Biochemist: The target is a hemerythrin-like domain-containing protein from Myxococcia: MKRDPNLQDLSRDHHHALVLARRAEKTAETGSDEEITSMWESIARTFDSDLGPHFEVEEQQLLPPLEAAGEHELVGRTRSDHERLRALRAQAGDERGRLGRFGELLREHVRFEESELFPTAEKVLDPSELVAVAKASAATPTAVQRADGRAKKGSAE

The starting minibinder is: MSREERRRREREIERAKRRFNRLYREARREIRRVRDPEKRRKLRRRLKRLKKRFDQFDEVYDVAEPPAFIDLFFNDSFKNAENLIEEAKELQ

Structural biologist: All the structures and binding effects we discuss are computed predictions, not measurements.

Biochemist: Would the Y61F variant bind less well than the starting design?

Structural biologist: No, it is predicted to bind about as well. The binder's loop residue Tyr61 hydrogen-bonds to the target's His15 and rests against it. Phenylalanine loses that bond but lies against both His15 and Leu18, so the hydroxyl seems dispensable. The starting design remains the parent, the best so far and the one we build on.

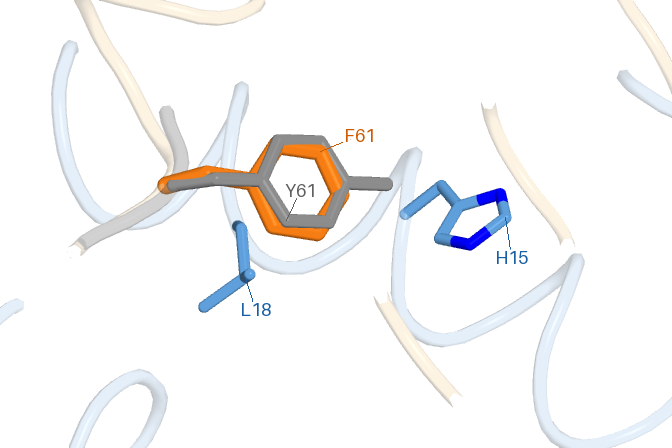
Y61F beside the target's His15 and Leu18, with the old side chain gray, the new one orange and target residues blue. In every panel, a dashed line is a polar contact in that particular model; the text follows the consensus of the predictions, so the two can differ.

Biochemist: Does R53Q with F69K outperform the parent?

Structural biologist: No, predicted binding is far worse, so the parent stays. On the binder's helix 2, Gln53 only grazes the target's His15, where arginine packed. On helix 3, Phe69 nestles among the target's Ser11, His14, Leu18, Val110 and Glu114. Lysine hydrogen-bonds to the Ser11 backbone but loses Leu18 and Val110. Trading that hydrophobic contact for a charge is plausibly costly, though this step cannot separate the substitutions.

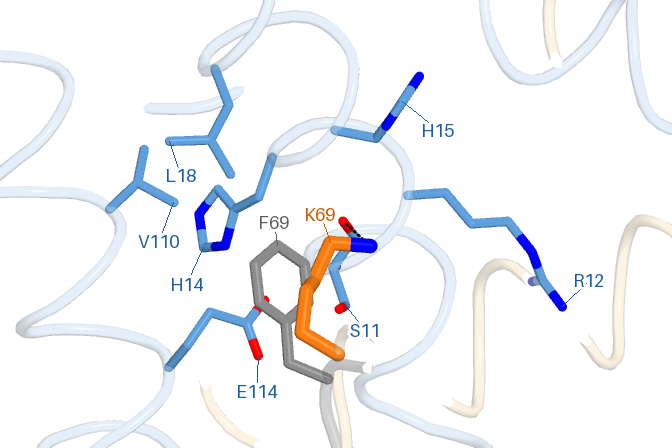
F69K among target residues including Ser11, His14, Leu18, Val110 and Glu114.

Biochemist: Could E65A with P66D weaken the interaction?

Structural biologist: Unlikely; it is expected to stay similar. In the binder's loop, Ala65 gives up glutamate's salt bridge to the target's Arg111. Asp66 loses proline's contact with the target's Ser115, keeps Glu114 and forms a salt bridge to Arg3. One ion pair may offset the other. Neither substitution is kept.

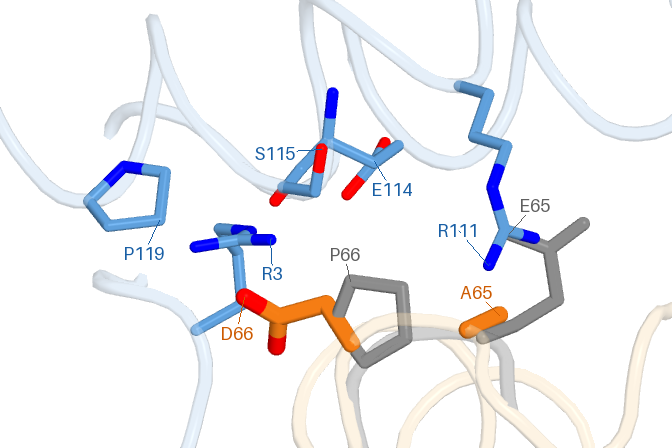
E65A and P66D with the target's Arg3, Arg111, Glu114 and Ser115.

Biochemist: Is L72Y something I'd regret ordering?

Structural biologist: Probably; modelled binding gets much worse, and leucine stays. Leu72, on the binder's helix 3, fits against the target's Gln8, Ser11 and Arg12. Tyrosine loses Arg12, while the binder's Ala68 loses the target's Arg3 and Phe69 loses Ser11. I infer that the larger, rigid ring fits poorly and disturbs its neighbours.

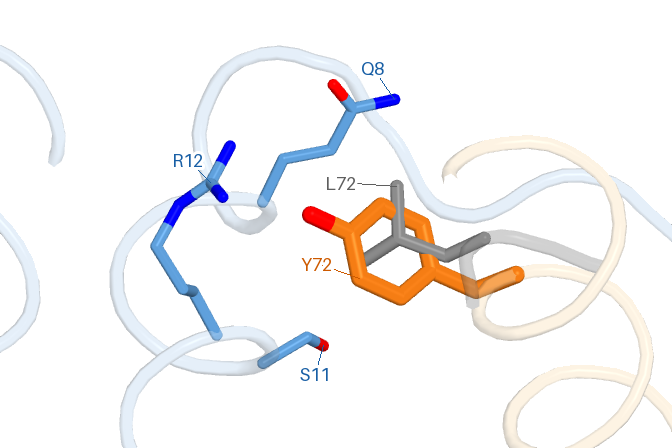
L72Y against the target's Gln8, Ser11 and Arg12.

Biochemist: Would E65D with N80F bind less well than the parent?

Structural biologist: No, it is predicted to bind better, and it becomes the new parent. The binder's shorter Asp65 keeps the salt bridge to the target's Arg111. On helix 3, Asn80 hardly reaches the target's Asp148, whereas phenylalanine lies against Gly149 and Arg150. That added surface could help, but the substitutions arrive together, so neither can take the credit.

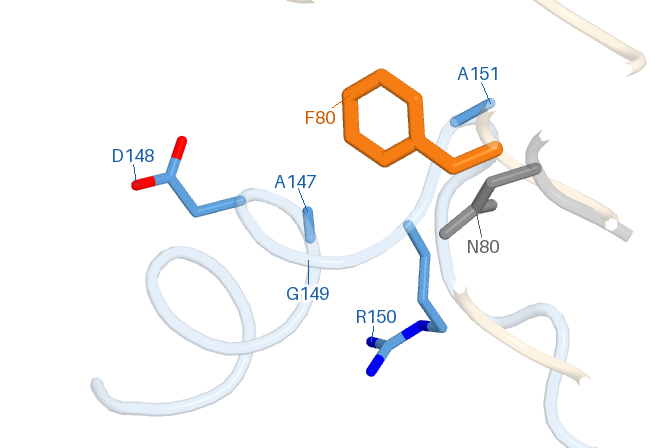
N80F beside the target's Asp148, Gly149 and Arg150.

Biochemist: Does E87L outperform this parent?

Structural biologist: No, they perform alike in the predictions, so it is not kept. Glu87, far along the binder's helix 3, has no lasting target contact, and leucine only brushes the target's Ser155 and Ala156. It probably buries too little surface to matter.

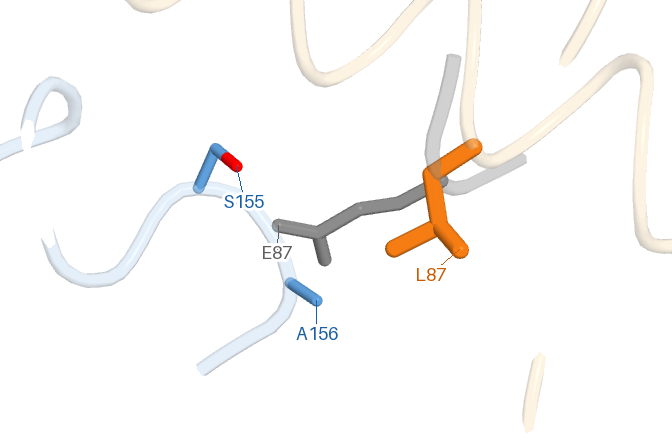
E87L near the target's Ser155 and Ala156.

Biochemist: Could Q56F with F80P weaken the interaction?

Structural biologist: Yes, the prediction is weaker binding, and the parent stands. On the binder's helix 2, Phe56 packs against the target's Val19, which glutamine scarcely reached. Pro80, however, loses the contacts with the target's Gly149 and Arg150. Proline also lacks the backbone hydrogen a helix needs, making it a plausible culprit, though not an isolated one.

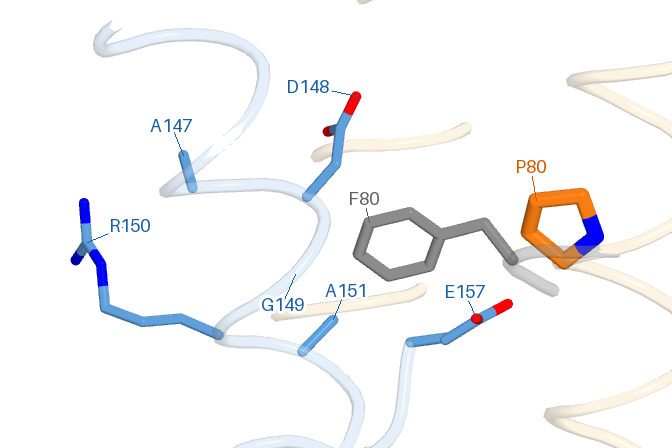
F80P with target residues including Asp148, Gly149 and Arg150.

Biochemist: Is R53N something I'd regret ordering?

Structural biologist: Not really; predicted binding is essentially unchanged. The binder's Arg53 leans on the target's His15, while the shorter asparagine makes no consistent contact. That packing apparently contributes little. The parent keeps arginine.

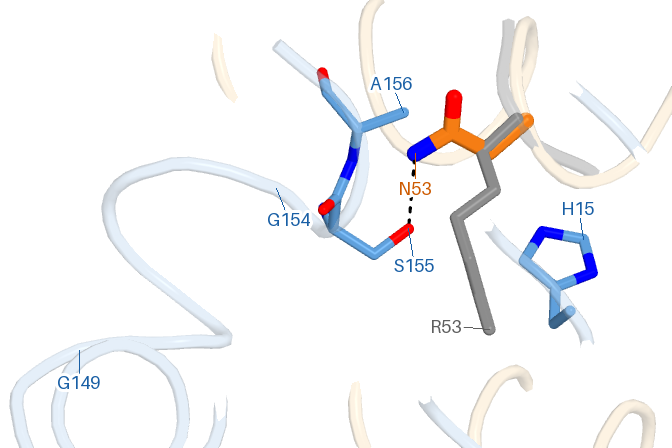
R53N with target residues including His15 and Gly149.

Biochemist: Would R53Q alone bind less well than the parent?

Structural biologist: No, it is expected to bind about as well, and the parent stays. Here the binder's Gln53 retains the contact with the target's His15 without arginine's charge. This points to F69K as the main cause of the earlier drop, although that pair was made on a different parent.

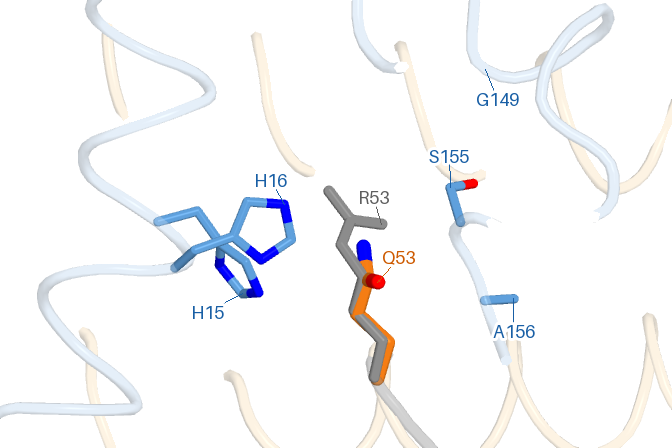
R53Q with target residues including His15 and His16.

Biochemist: Does R53E outperform the parent?

Structural biologist: No, the two are computed to perform alike, so it is set aside. Glutamate loses the target's His15, while the binder's Asp65 and Phe69 gain packing against the target's Arg111 and Val110, respectively. Even charge reversal is tolerated, suggesting that position 53 is peripheral.

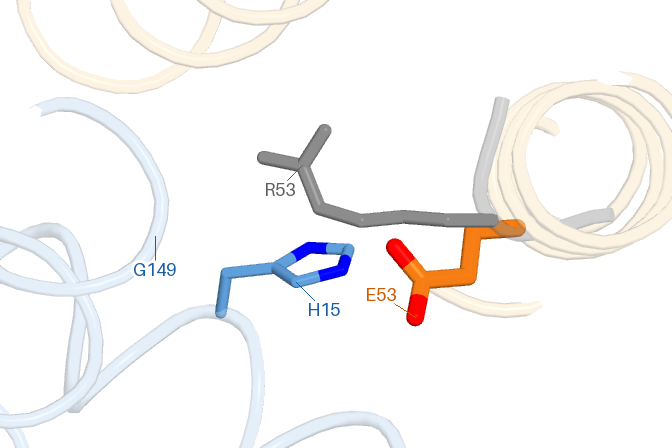
R53E near the target's His15 and Gly149.

Biochemist: Could V60A with A68P weaken the interaction?

Structural biologist: Yes, it is predicted to weaken it greatly, and neither is kept. On the binder's helix 2, Ala60 still meets the target's Leu18 and Val19, but with less hydrophobic bulk than valine, and its backbone hydrogen bond moves from Arg111 to Arg22. Early in helix 3, Pro68 exchanges alanine's contacts with the target's Lys2 and Arg3 for Met1 and Glu114. The binder's Pro66 also loses the target's Glu114 and Ser115. Either substitution could be unsettling this region.

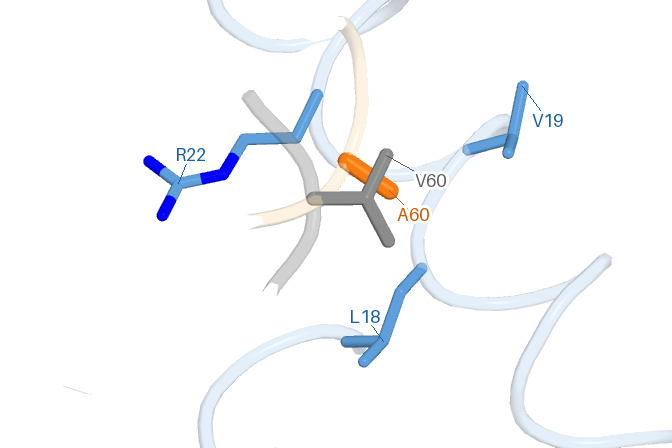
V60A against the target's Leu18, Val19 and Arg22.

Biochemist: Is D62F with P67F something I'd regret ordering?

Structural biologist: Not really; modelled binding hardly changes. In the binder's loop, Phe62 rests against the target's Arg111, which aspartate only skimmed. At the start of helix 3, Phe67 just grazes the target's Met1, as proline did. These rings probably stay too exposed to help, and the parent is unchanged.

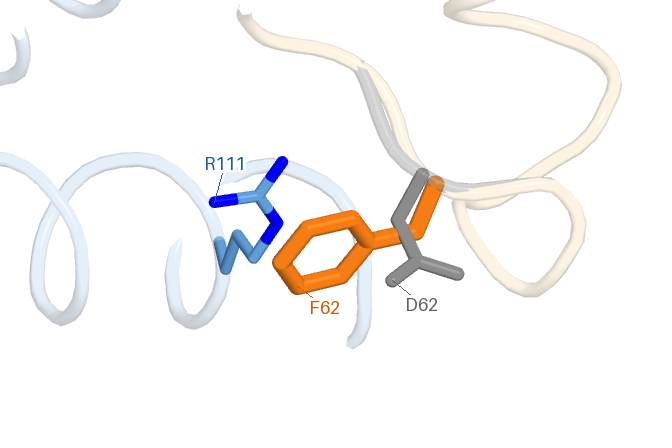
D62F beside the target's Arg111.

Biochemist: Would Q56D bind less well than the parent?

Structural biologist: No, it is predicted to bind better and becomes the parent. The binder's Asp56 settles against the target's Val19, which glutamine hardly touched. The target's His15 also changes partners: it loses the binder's Arg53 and Tyr61, and gains packing from Phe57 and Phe69, plus a backbone hydrogen bond with Phe69. Aspartate is no natural match for valine, so the benefit may come from this rearrangement, but the contacts don't settle why.

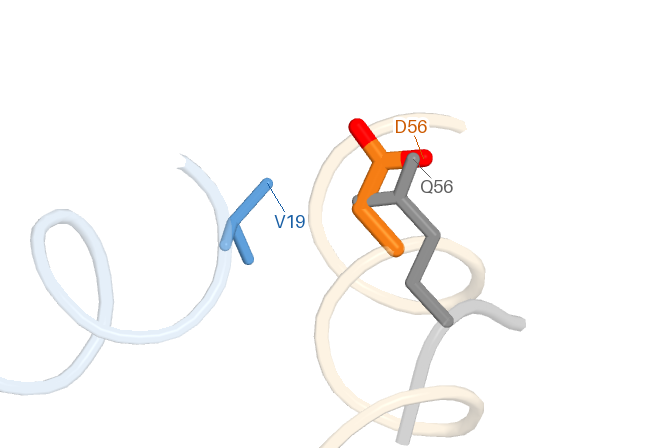
Q56D beside the target's Val19.

Biochemist: Does D65N with L72A outperform this parent?

Structural biologist: No, it underperforms by a wide margin in the predictions, and both are dropped. The binder's neutral Asn65 loses the salt bridge to the target's Arg111, although the binder's Asp62 forms one instead. Leu72 in this parent contacts the target's Gln8, Arg12 and His15, while alanine only brushes His15. Given the earlier sensitivity at position 72, I suspect that lost packing, but D65N may contribute.

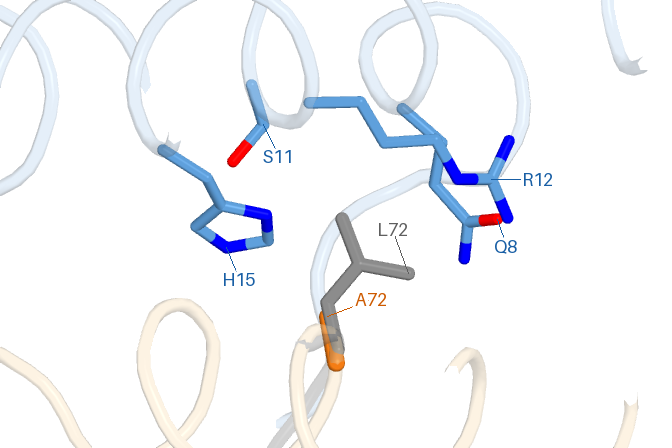
L72A with the target's Gln8, Ser11, Arg12 and His15.

Biochemist: Could F80Y weaken the interaction?

Structural biologist: Unlikely; it is expected to stay similar. The binder's Phe80 now rests on the target's Asp148. Tyrosine makes only glancing contact with Gly149, and the binder shifts on the target. The added hydroxyl brings no evident benefit, so phenylalanine stays.

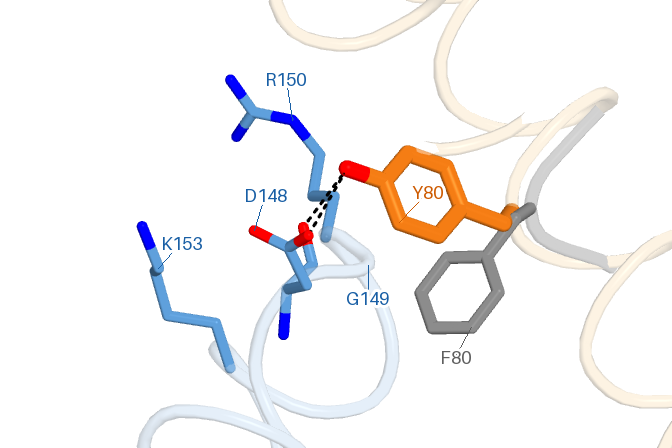
F80Y near the target's Asp148, Gly149, Arg150 and Lys153.

Biochemist: Is R53Y something I'd regret ordering?

Structural biologist: Not really; computed binding is about the same. In this parent, the binder's Arg53 forms a salt bridge with the target's Asp148. Tyrosine instead lies against the target's Val144 and Ala147, while the binder's Arg46 takes over the bridge, perhaps compensating. The substitution is not carried forward.

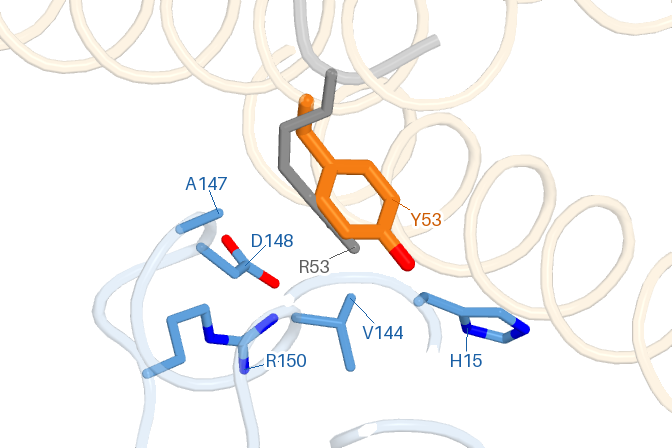
R53Y with target residues including Val144, Ala147 and Asp148.

Biochemist: Would F80R bind less well than the parent?

Structural biologist: No, about as well, according to the predictions. The binder's Arg80 preserves the packing against the target's Asp148 and adds a salt bridge to it. An exposed ion pair often gains little over contact with water, which may apply here. The parent stays, but this position evidently needn't be aromatic.

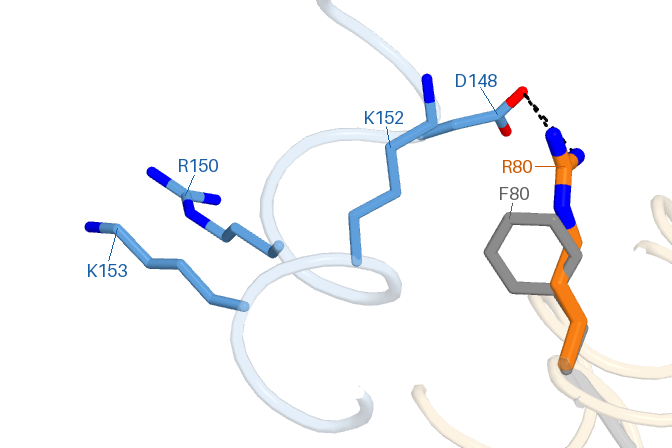
F80R near the target's Asp148, Arg150, Lys152 and Lys153.

Biochemist: Does A68Y with L72W outperform the parent?

Structural biologist: No, it is predicted to do far worse. In the parent's helix 3, Ala68 sits against the target's Lys2 and Arg3, and Leu72 against Gln8, Arg12 and His15. The variant cannot be placed reliably on the target, so its contacts are unknown. Crowding by the big rings is plausible, as with L72Y, but I cannot divide the blame.

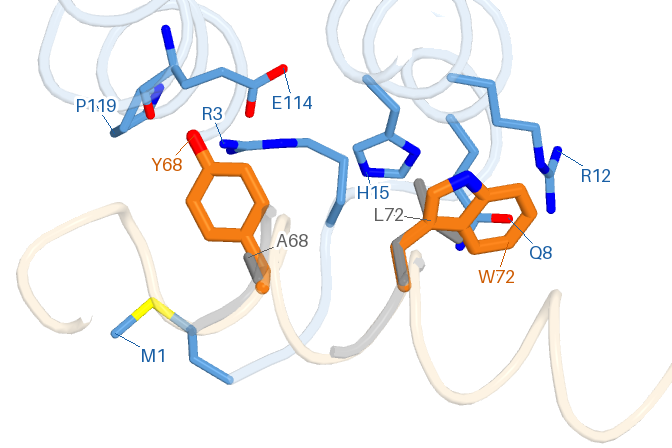
A68Y and L72W laid onto the parent's pose, with target residues including Arg3, Gln8, Arg12 and His15.

Biochemist: Which design is best overall?

Structural biologist: The one carrying Q56D, E65D and N80F, which has a confidently modelled interface and better predicted binding than the start: MSREERRRREREIERAKRRFNRLYREARREIRRVRDPEKRRKLRRRLKRLKKRFDDFDEVYDVADPPAFIDLFFNDSFKFAENLIEEAKELQ

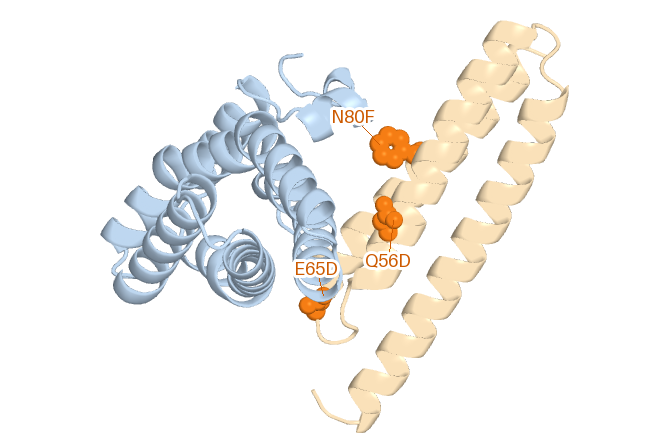
The whole final complex, with the target pale blue, the binder pale orange and side chains that differ from the start as orange spheres.

Biochemist: What does this target want from a binder?

Structural biologist: The predictions favor hydrophobic side chains fitted to the target helix running from Gln8 to Arg22. The clearest case is a medium-sized leucine at binder position 72, against Gln8, Arg12 and His15. They also support Phe69 against the target's His14, His15, Leu18 and Glu114, Val60 against Leu18 and Val19, and a small Ala68 beside Lys2 and Arg3, though that evidence comes from paired substitutions. The binder's Phe57 and Phe73 also cover the target's His15, but neither was varied.

Around this core, the predictions favor aspartate at binder position 56, beside the target's Val19. The best design also pairs its Asp65 with the target's Arg111 and its untested Asp76 with Arg12. Binder position 80 accepts phenylalanine, tyrosine or arginine, and position 53 tolerates every replacement tried. Extra hydrophobic bulk at 62, 67 or 87 brings no predicted gain.

Above all, the predictions argue against large rings at binder position 72. With less certainty about the individual substitutions, they also discourage shrinking 60 or 72, putting lysine at 69, tyrosine at 68, or proline at 68 or 80.